The target is a putative acetyltransferase from Alphaproteobacteria, possibly one domain of it: MTFRQARATDHARLFDIWHAAVVATHHFLSEADLAEIAGVVKDQYLPNADFSVFADASDRPLGFMGCTDNNIDALFIDPAAHGQGIGKQFIAKMKELFDTVTVQVNEQQPQAHAFYKACGFVDVRRDPLDDAGRPFPIIHMAWRKAS

The starting design is a 94-residue minibinder: MEELFEEIREMIENARSRGDRRARELLLRMFDEFERDFREALRRGGEGFEEAFERLRRFYLSMLAFYLLMGEESQFPRAQLVFGRMAERVREES

In silico complex, binder last:
Amino acid sequence: MTFRQARATDHARLFDIWHAAVVATHHFLSEADLAEIAGVVKDQYLPNADFSVFADASDRPLGFMGCTDNNIDALFIDPAAHGQGIGKQFIAKMKELFDTVTVQVNEQQPQAHAFYKACGFVDVRRDPLDDAGRPFPIIHMAWRKAS
Amino acid sequence: MEELFEEIREMIENARSRGDRRARELLLRMFDEFERDFREALRRGGEGFEEAFERLRRFYLSMLAFYLLMGEESQFPRAQLVFGRMAERVREES
């Protein structure tokens, strides 16, 4: 399994990973709106963003990650590759590169929070989101190398 | 209306800790183009109001695309509120 930067030839595959990971969780959007959103991700964002990937022996991406320095901005794993520890390998790579790794998770999406907890991240602070109708708190998490 | 544009810009800029830097910069460029074209459509009036609504809808979906790429759909209610207020302002002028 190889950690590398995404290339233009990966973009269709990264889109498939993203799409598989998010479609089942966004039922409040109309089918037409979701299709247009997916088009923007495919045609505008993926070609113009930097991502890292883990690829299998055939050089096929199994997941992708966006980072800003030591902060994990996005992490998507192909659902068909679940149980292979791909997410943990992304985290292990970040721990090799940095003495501190940070991430932000939605308080109302406990699966992501539990994943980072299992990887040794701890909660650092909680930001309530400013919204006229509803708060959507973000939990800032960090992992620090033991000194 | 100006306050709503400033709120959208703040939402995009404050997303730097939640999004890829290049994707955020692309969204900011798309916002600048949207603001320019939306204001021009509003100034024309008449059929320009229909164009303004379509541009608003398309940019709103571009923001949602950004949030979905970053796994941050928790931001959707705030976006819906701000863009809903903008749509209401267009209706009042049409």

At the site, a helical stretch of the target presents hydrophobic Ile37, Val40 and Tyr45 beside acidic Asp33 and Glu36. The binder lays its third helix along this stretch. Its second helix reaches the target's Tyr45 and Asp50, and its fourth meets target loops carrying His26, Phe28 and Phe136.

All structures and outcomes here are computed predictions, so real binding may differ. Each candidate is compared with the working design, meaning the best so far.

## Candidate 1: Phe66

Changing the binder's phenylalanine 66 to methionine is predicted to be very harmful. Phe66, on the third helix, rests against the target's Tyr45, and the mutant has no reliable placement on the target. Methionine is hydrophobic too, but a flexible chain is probably a poor substitute for a flat ring against tyrosine.

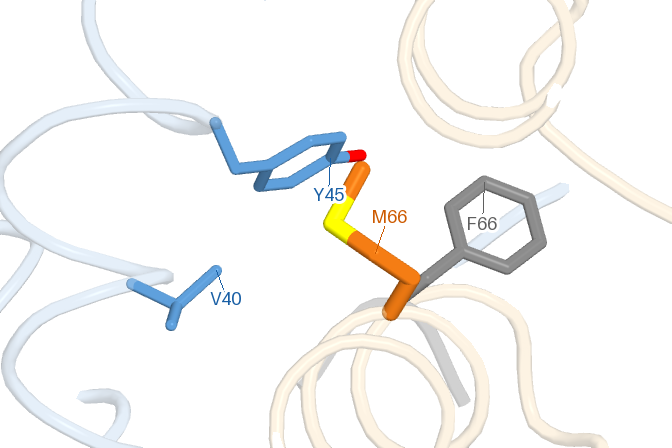
Phenylalanine 66 (gray) to methionine (orange), with the target's Val40 and Tyr45 in blue. Here and below, any dashes link polar atoms that lie close in one sampled model; a bond that most other predictions lack is treated as absent in the text.

## Candidate 2: Ala65 and Glu73

Alanine 65 to glutamine, together with glutamate 73 to proline, gives a large predicted loss. The binder's Ala65, on the third helix, nestles among the target's Ile37, Val40 and Tyr45, while Glu73, on the fourth, touches the target's His26. The mutant's position is uncertain. Glutamine could crowd the hydrophobic patch and proline could disturb the helix, but their effects cannot be separated.

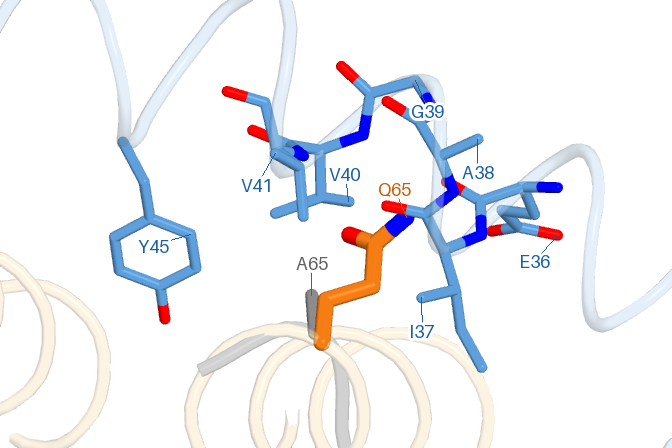
Alanine 65 to glutamine, overlaid on the earlier pose near the target's Ile37, Val40 and Tyr45.

## Candidate 3: Ala65

On its own, alanine 65 to lysine is predicted to be very harmful. No dependable bound arrangement emerges. The likely problem is that a long, charged side chain must fit where a single methyl group meets the target's hydrophobic surface.

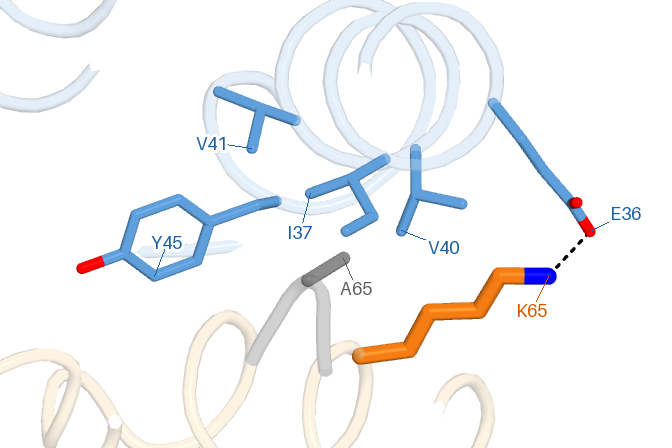
Alanine 65 to lysine, beside the target's Ile37, Val40 and Tyr45.

## Candidate 4: Glu73

Mutating glutamate 73 to isoleucine brings a predicted loss, though a smaller one than those before it. Glutamate lies against the target's His26, whereas isoleucine's contacts cannot be read because the binder's placement becomes uncertain. A flexible, polar side chain may suit that histidine better than a branched, oily one.

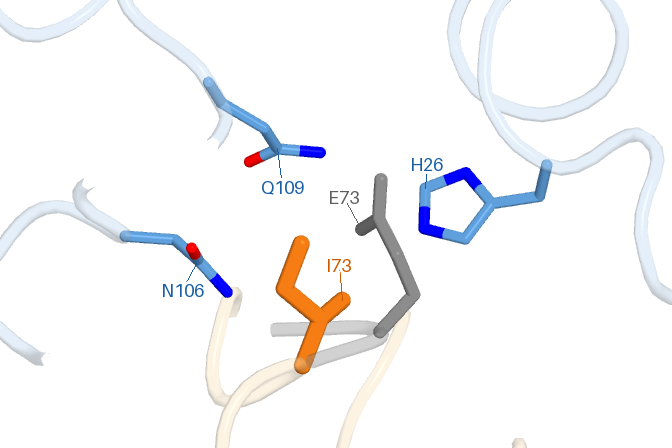
Glutamate 73 to isoleucine, with the target's His26, Asn106 and Gln109.

## Candidate 5: Ala65

With alanine 65 to threonine, the predicted loss is large. The binder again lacks a well-defined position. Threonine adds only a methyl and a hydroxyl, which suggests little spare room against the target's Ile37, Val40 and Tyr45. It also favors helices less than alanine does.

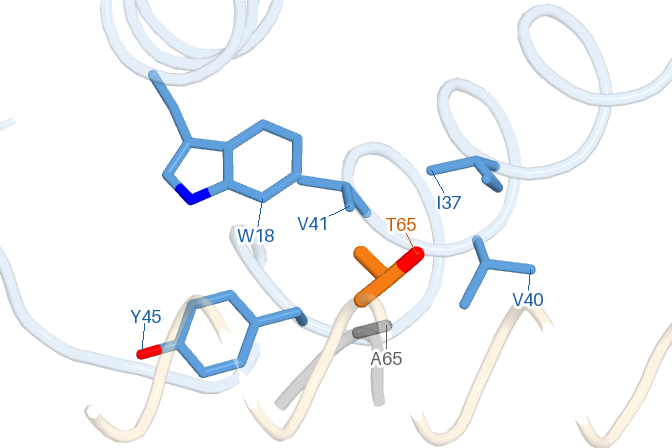
Alanine 65 to threonine, among the target's Trp18, Ile37, Val40 and Tyr45.

## Candidate 6: Asp20 and Arg57

Pairing aspartate 20 to lysine with arginine 57 to methionine is predicted to be very harmful. Asp20, in a binder loop, only grazes the target's Ala49, Asp50 and Asp73. Arg57, on the third helix, forms a salt bridge with the target's Glu36. Uncharged methionine cannot keep that bridge, but with two mutations and no trustworthy model of the complex, the cause stays open.

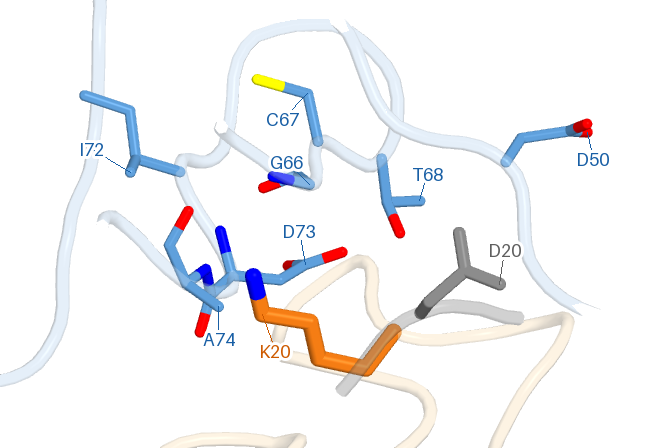
Aspartate 20 to lysine, overlaid on the earlier pose near the target's Asp50, Thr68 and Asp73.

## Candidate 7: Leu68

A large predicted loss follows from changing leucine 68 to tyrosine. Leu68 extends from the binder's third helix to the target's Trp18, His26 and Ile37. The mutant cannot be placed with confidence, possibly because a rigid ring tipped with a hydroxyl does not fit leucine's space.

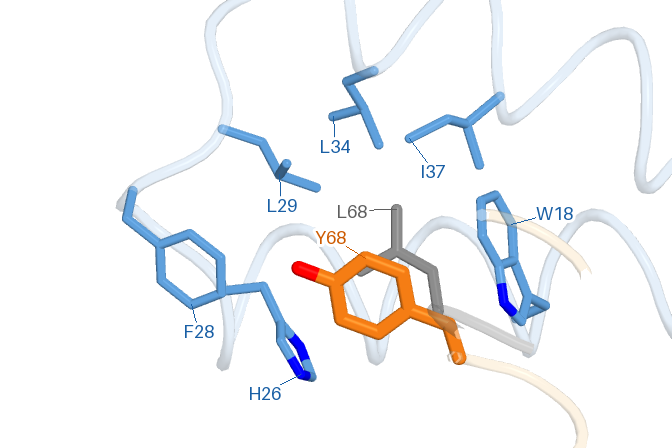
Leucine 68 to tyrosine, facing the target's Trp18, His26 and Ile37.

## Candidate 8: Leu68

Leucine 68 to valine is also predicted to be very harmful. Its bound arrangement is unresolved, but the shorter valine may fail to reach the target's Trp18 and His26. Since a larger and a smaller residue both fare badly, shape appears to matter here.

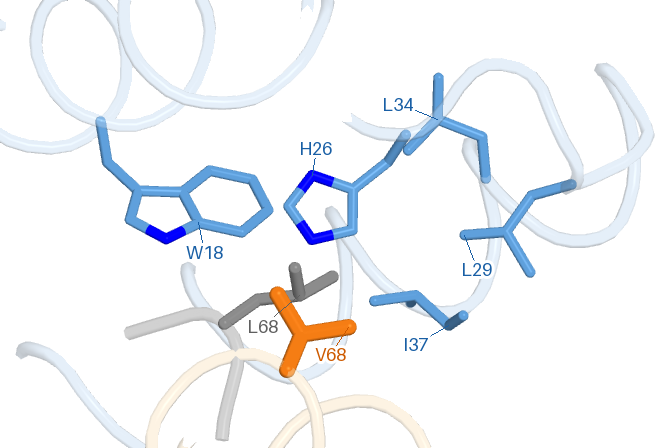
Leucine 68 to valine, with the target's Trp18, His26 and Ile37.

## Candidate 9: Leu68 and Glu73

Combining leucine 68 to phenylalanine with glutamate 73 to glutamine produces a large predicted loss. Both original residues touch the target's His26, and the mutant has no convincing pose. Poor fit at position 68 would agree with the single mutations there, although glutamine may contribute. The starting sequence remains the working design.

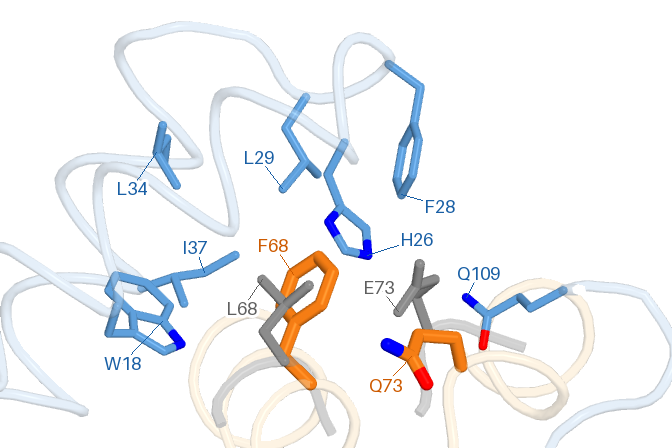
Leucine 68 to phenylalanine and glutamate 73 to glutamine, near the target's Trp18, His26, Ile37 and Gln109.

## Candidate 10: Leu81

Changing leucine 81 to proline is predicted to be harmless, leaving the design about level. Leu81, on the fourth helix, only brushes the target's Ala132, and proline makes no consistent contact. Elsewhere, the binder's Ala23 and Phe76 lose their respective contacts with the target's Tyr45 and Phe28. Proline usually disrupts helices, so its tolerance may reflect a peripheral position. The mutation is not kept.

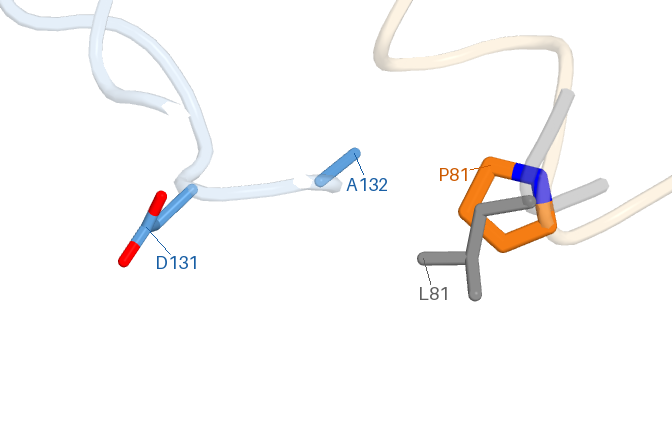
Leucine 81 to proline, beside the target's Asp131 and Ala132.

## Candidate 11: Met70 and Phe76

Together, methionine 70 to asparagine and phenylalanine 76 to isoleucine give a predicted gain. Position 70, on the third helix, skims the target's Asp73 and Ala74 both before and after. On the fourth helix, isoleucine takes over phenylalanine's contact with the target's Phe28.

A polar asparagine may be more comfortable near an aspartate, while isoleucine preserves hydrophobic packing. The contacts are essentially unchanged, however, and neither mutation can be credited alone. Both enter the working design.

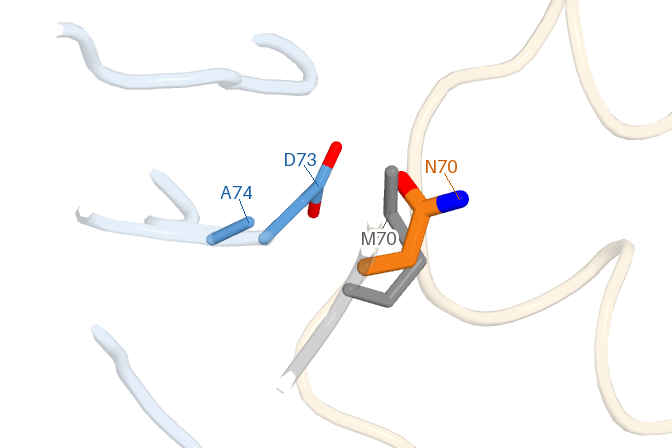
Methionine 70 to asparagine, next to the target's Asp73 and Ala74.

## Candidate 12: Met30

Methionine 30 to glutamine is predicted to be harmful. From the binder's second helix, methionine presses against the target's Gln44, whereas glutamine makes only glancing contact. The two are similar in length, so the loss plausibly comes from giving up nonpolar packing surface. Met30 stays.

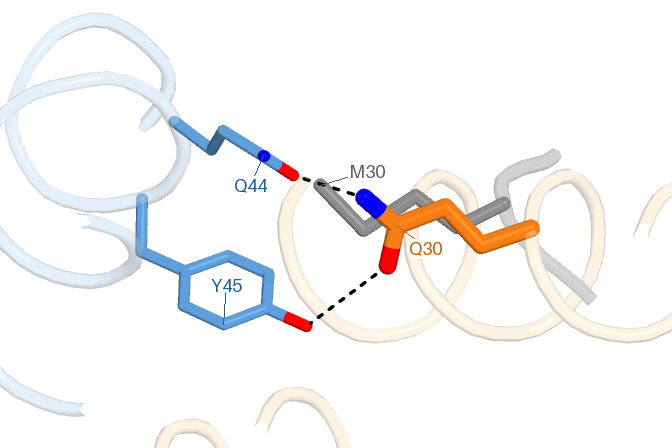
Methionine 30 to glutamine, with the target's Gln44 and Tyr45.

## Candidate 13: Ala65 and Gln80

Alanine 65 to leucine, made alongside glutamine 80 to leucine, leads to a large predicted loss. The binder's placement becomes unreliable. Gln80, on the fourth helix, hardly reaches the target's Phe28, while Ala65 sits against its Ile37, Val40 and Tyr45. Crowding at position 65 would fit every replacement tried there, though this pair does not isolate it.

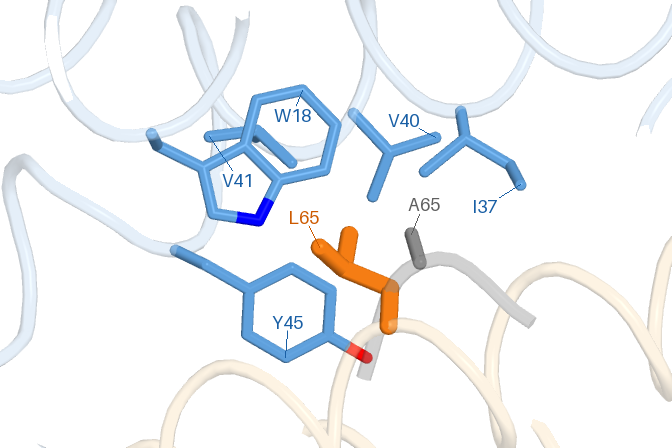
Alanine 65 to leucine, against the target's Trp18, Ile37, Val40 and Tyr45.

## Candidate 14: Leu81

Mutating leucine 81 to tyrosine is predicted to be helpful. Neither residue holds a consistent target contact in this comparison. The binder also loses Arg22's salt bridge to the target's Asp50 and Glu73's hydrogen bond to the target's Gln109, so the contacts do not explain the gain. Tyr81 joins the working design.

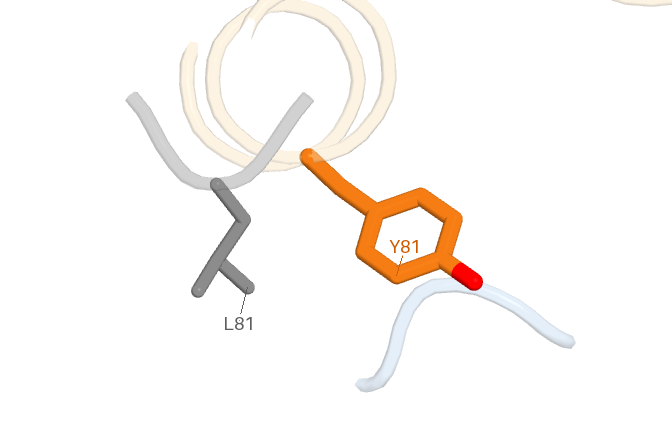
Leucine 81 to tyrosine, with no target residue close enough to be drawn.

## Candidate 15: Asp20

For aspartate 20 to glutamine, the prediction is a large gain. In the working design, this loop aspartate leans on the target's Ala49. Glutamine instead hydrogen bonds to the backbone of the target's Asp50 and lies against both Asp50 and Phe51. Nearby, the binder's Arg22 gains a hydrogen bond to the backbone of the target's Ala49, and Ala23 forms a backbone-to-backbone hydrogen bond with the target's Asn48.

Removing a negative charge near Asp50 probably eases repulsion, and glutamine's amide can donate hydrogen bonds, which a charged aspartate cannot. The mutation is carried forward.

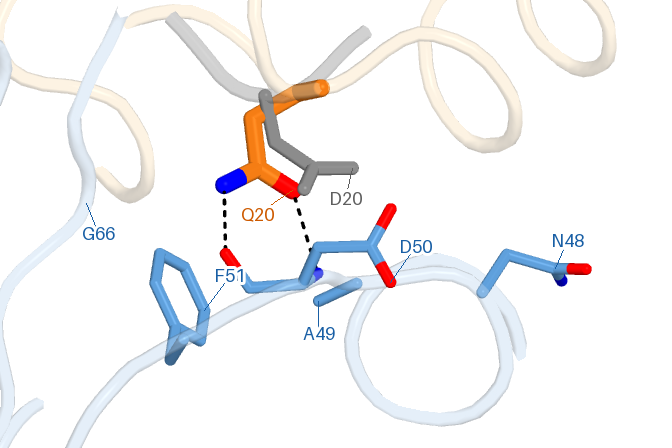
Aspartate 20 to glutamine, alongside the target's Asn48, Ala49, Asp50 and Phe51.

## Candidate 16: Arg57

Switching arginine 57 to lysine is predicted to be harmless, with no clear change either way. Arginine's salt bridge to the target's Glu36 gives way to one between lysine and the target's Asp33, and the binder's Leu69 loses contact with the target's Tyr45. Either positive side chain seems able to find a partner on this acidic patch. The working design keeps arginine.

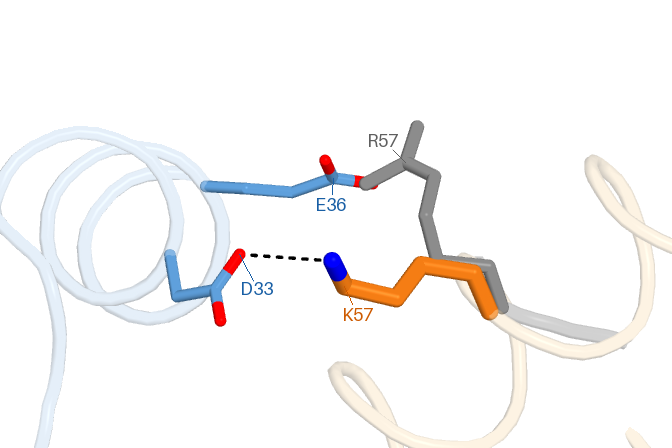
Arginine 57 to lysine, with the target's Asp33 and Glu36.

## What this target wants

The best design overall is candidate 15: MEELFEEIREMIENARSRGQRRARELLLRMFDEFERDFREALRRGGEGFEEAFERLRRFYLSMLAFYLLNGEESQIPRAQYVFGRMAERVREES

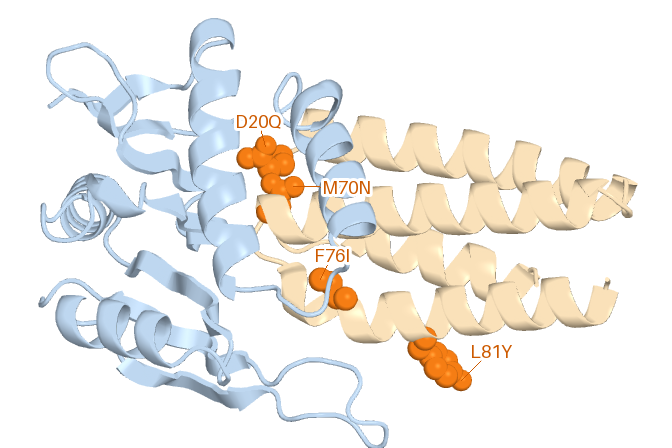
The final complex, with the target in pale blue, the binder in pale orange and the side chains that differ from the start as orange spheres.

This design carries Gln20, Asn70, Ile76 and Tyr81, for a large predicted gain over the start and a confidently modelled interface. In this complex, Tyr81 reaches the target's Arg134, and Arg22 again forms its salt bridge with the target's Asp50.

The predictions favor a closely fitted hydrophobic core on the binder's third helix: tiny alanine at 65, aromatic phenylalanine at 66 and leucine at 68. The binder's Leu61, Leu64 and Leu69 extend that surface, though no mutation tests them.

Around the core, they favor neutral, hydrogen-bonding glutamine at 20, methionine at 30, a positive charge at 57 and glutamate over isoleucine at 73. Asparagine at 70 and isoleucine at 76 are supported as a pair, and tyrosine is preferred at 81. The changes to avoid, by these predictions, are enlarging Ala65, resizing Leu68, removing the ring of Phe66 and returning a negative charge to position 20 beside the target's Asp50.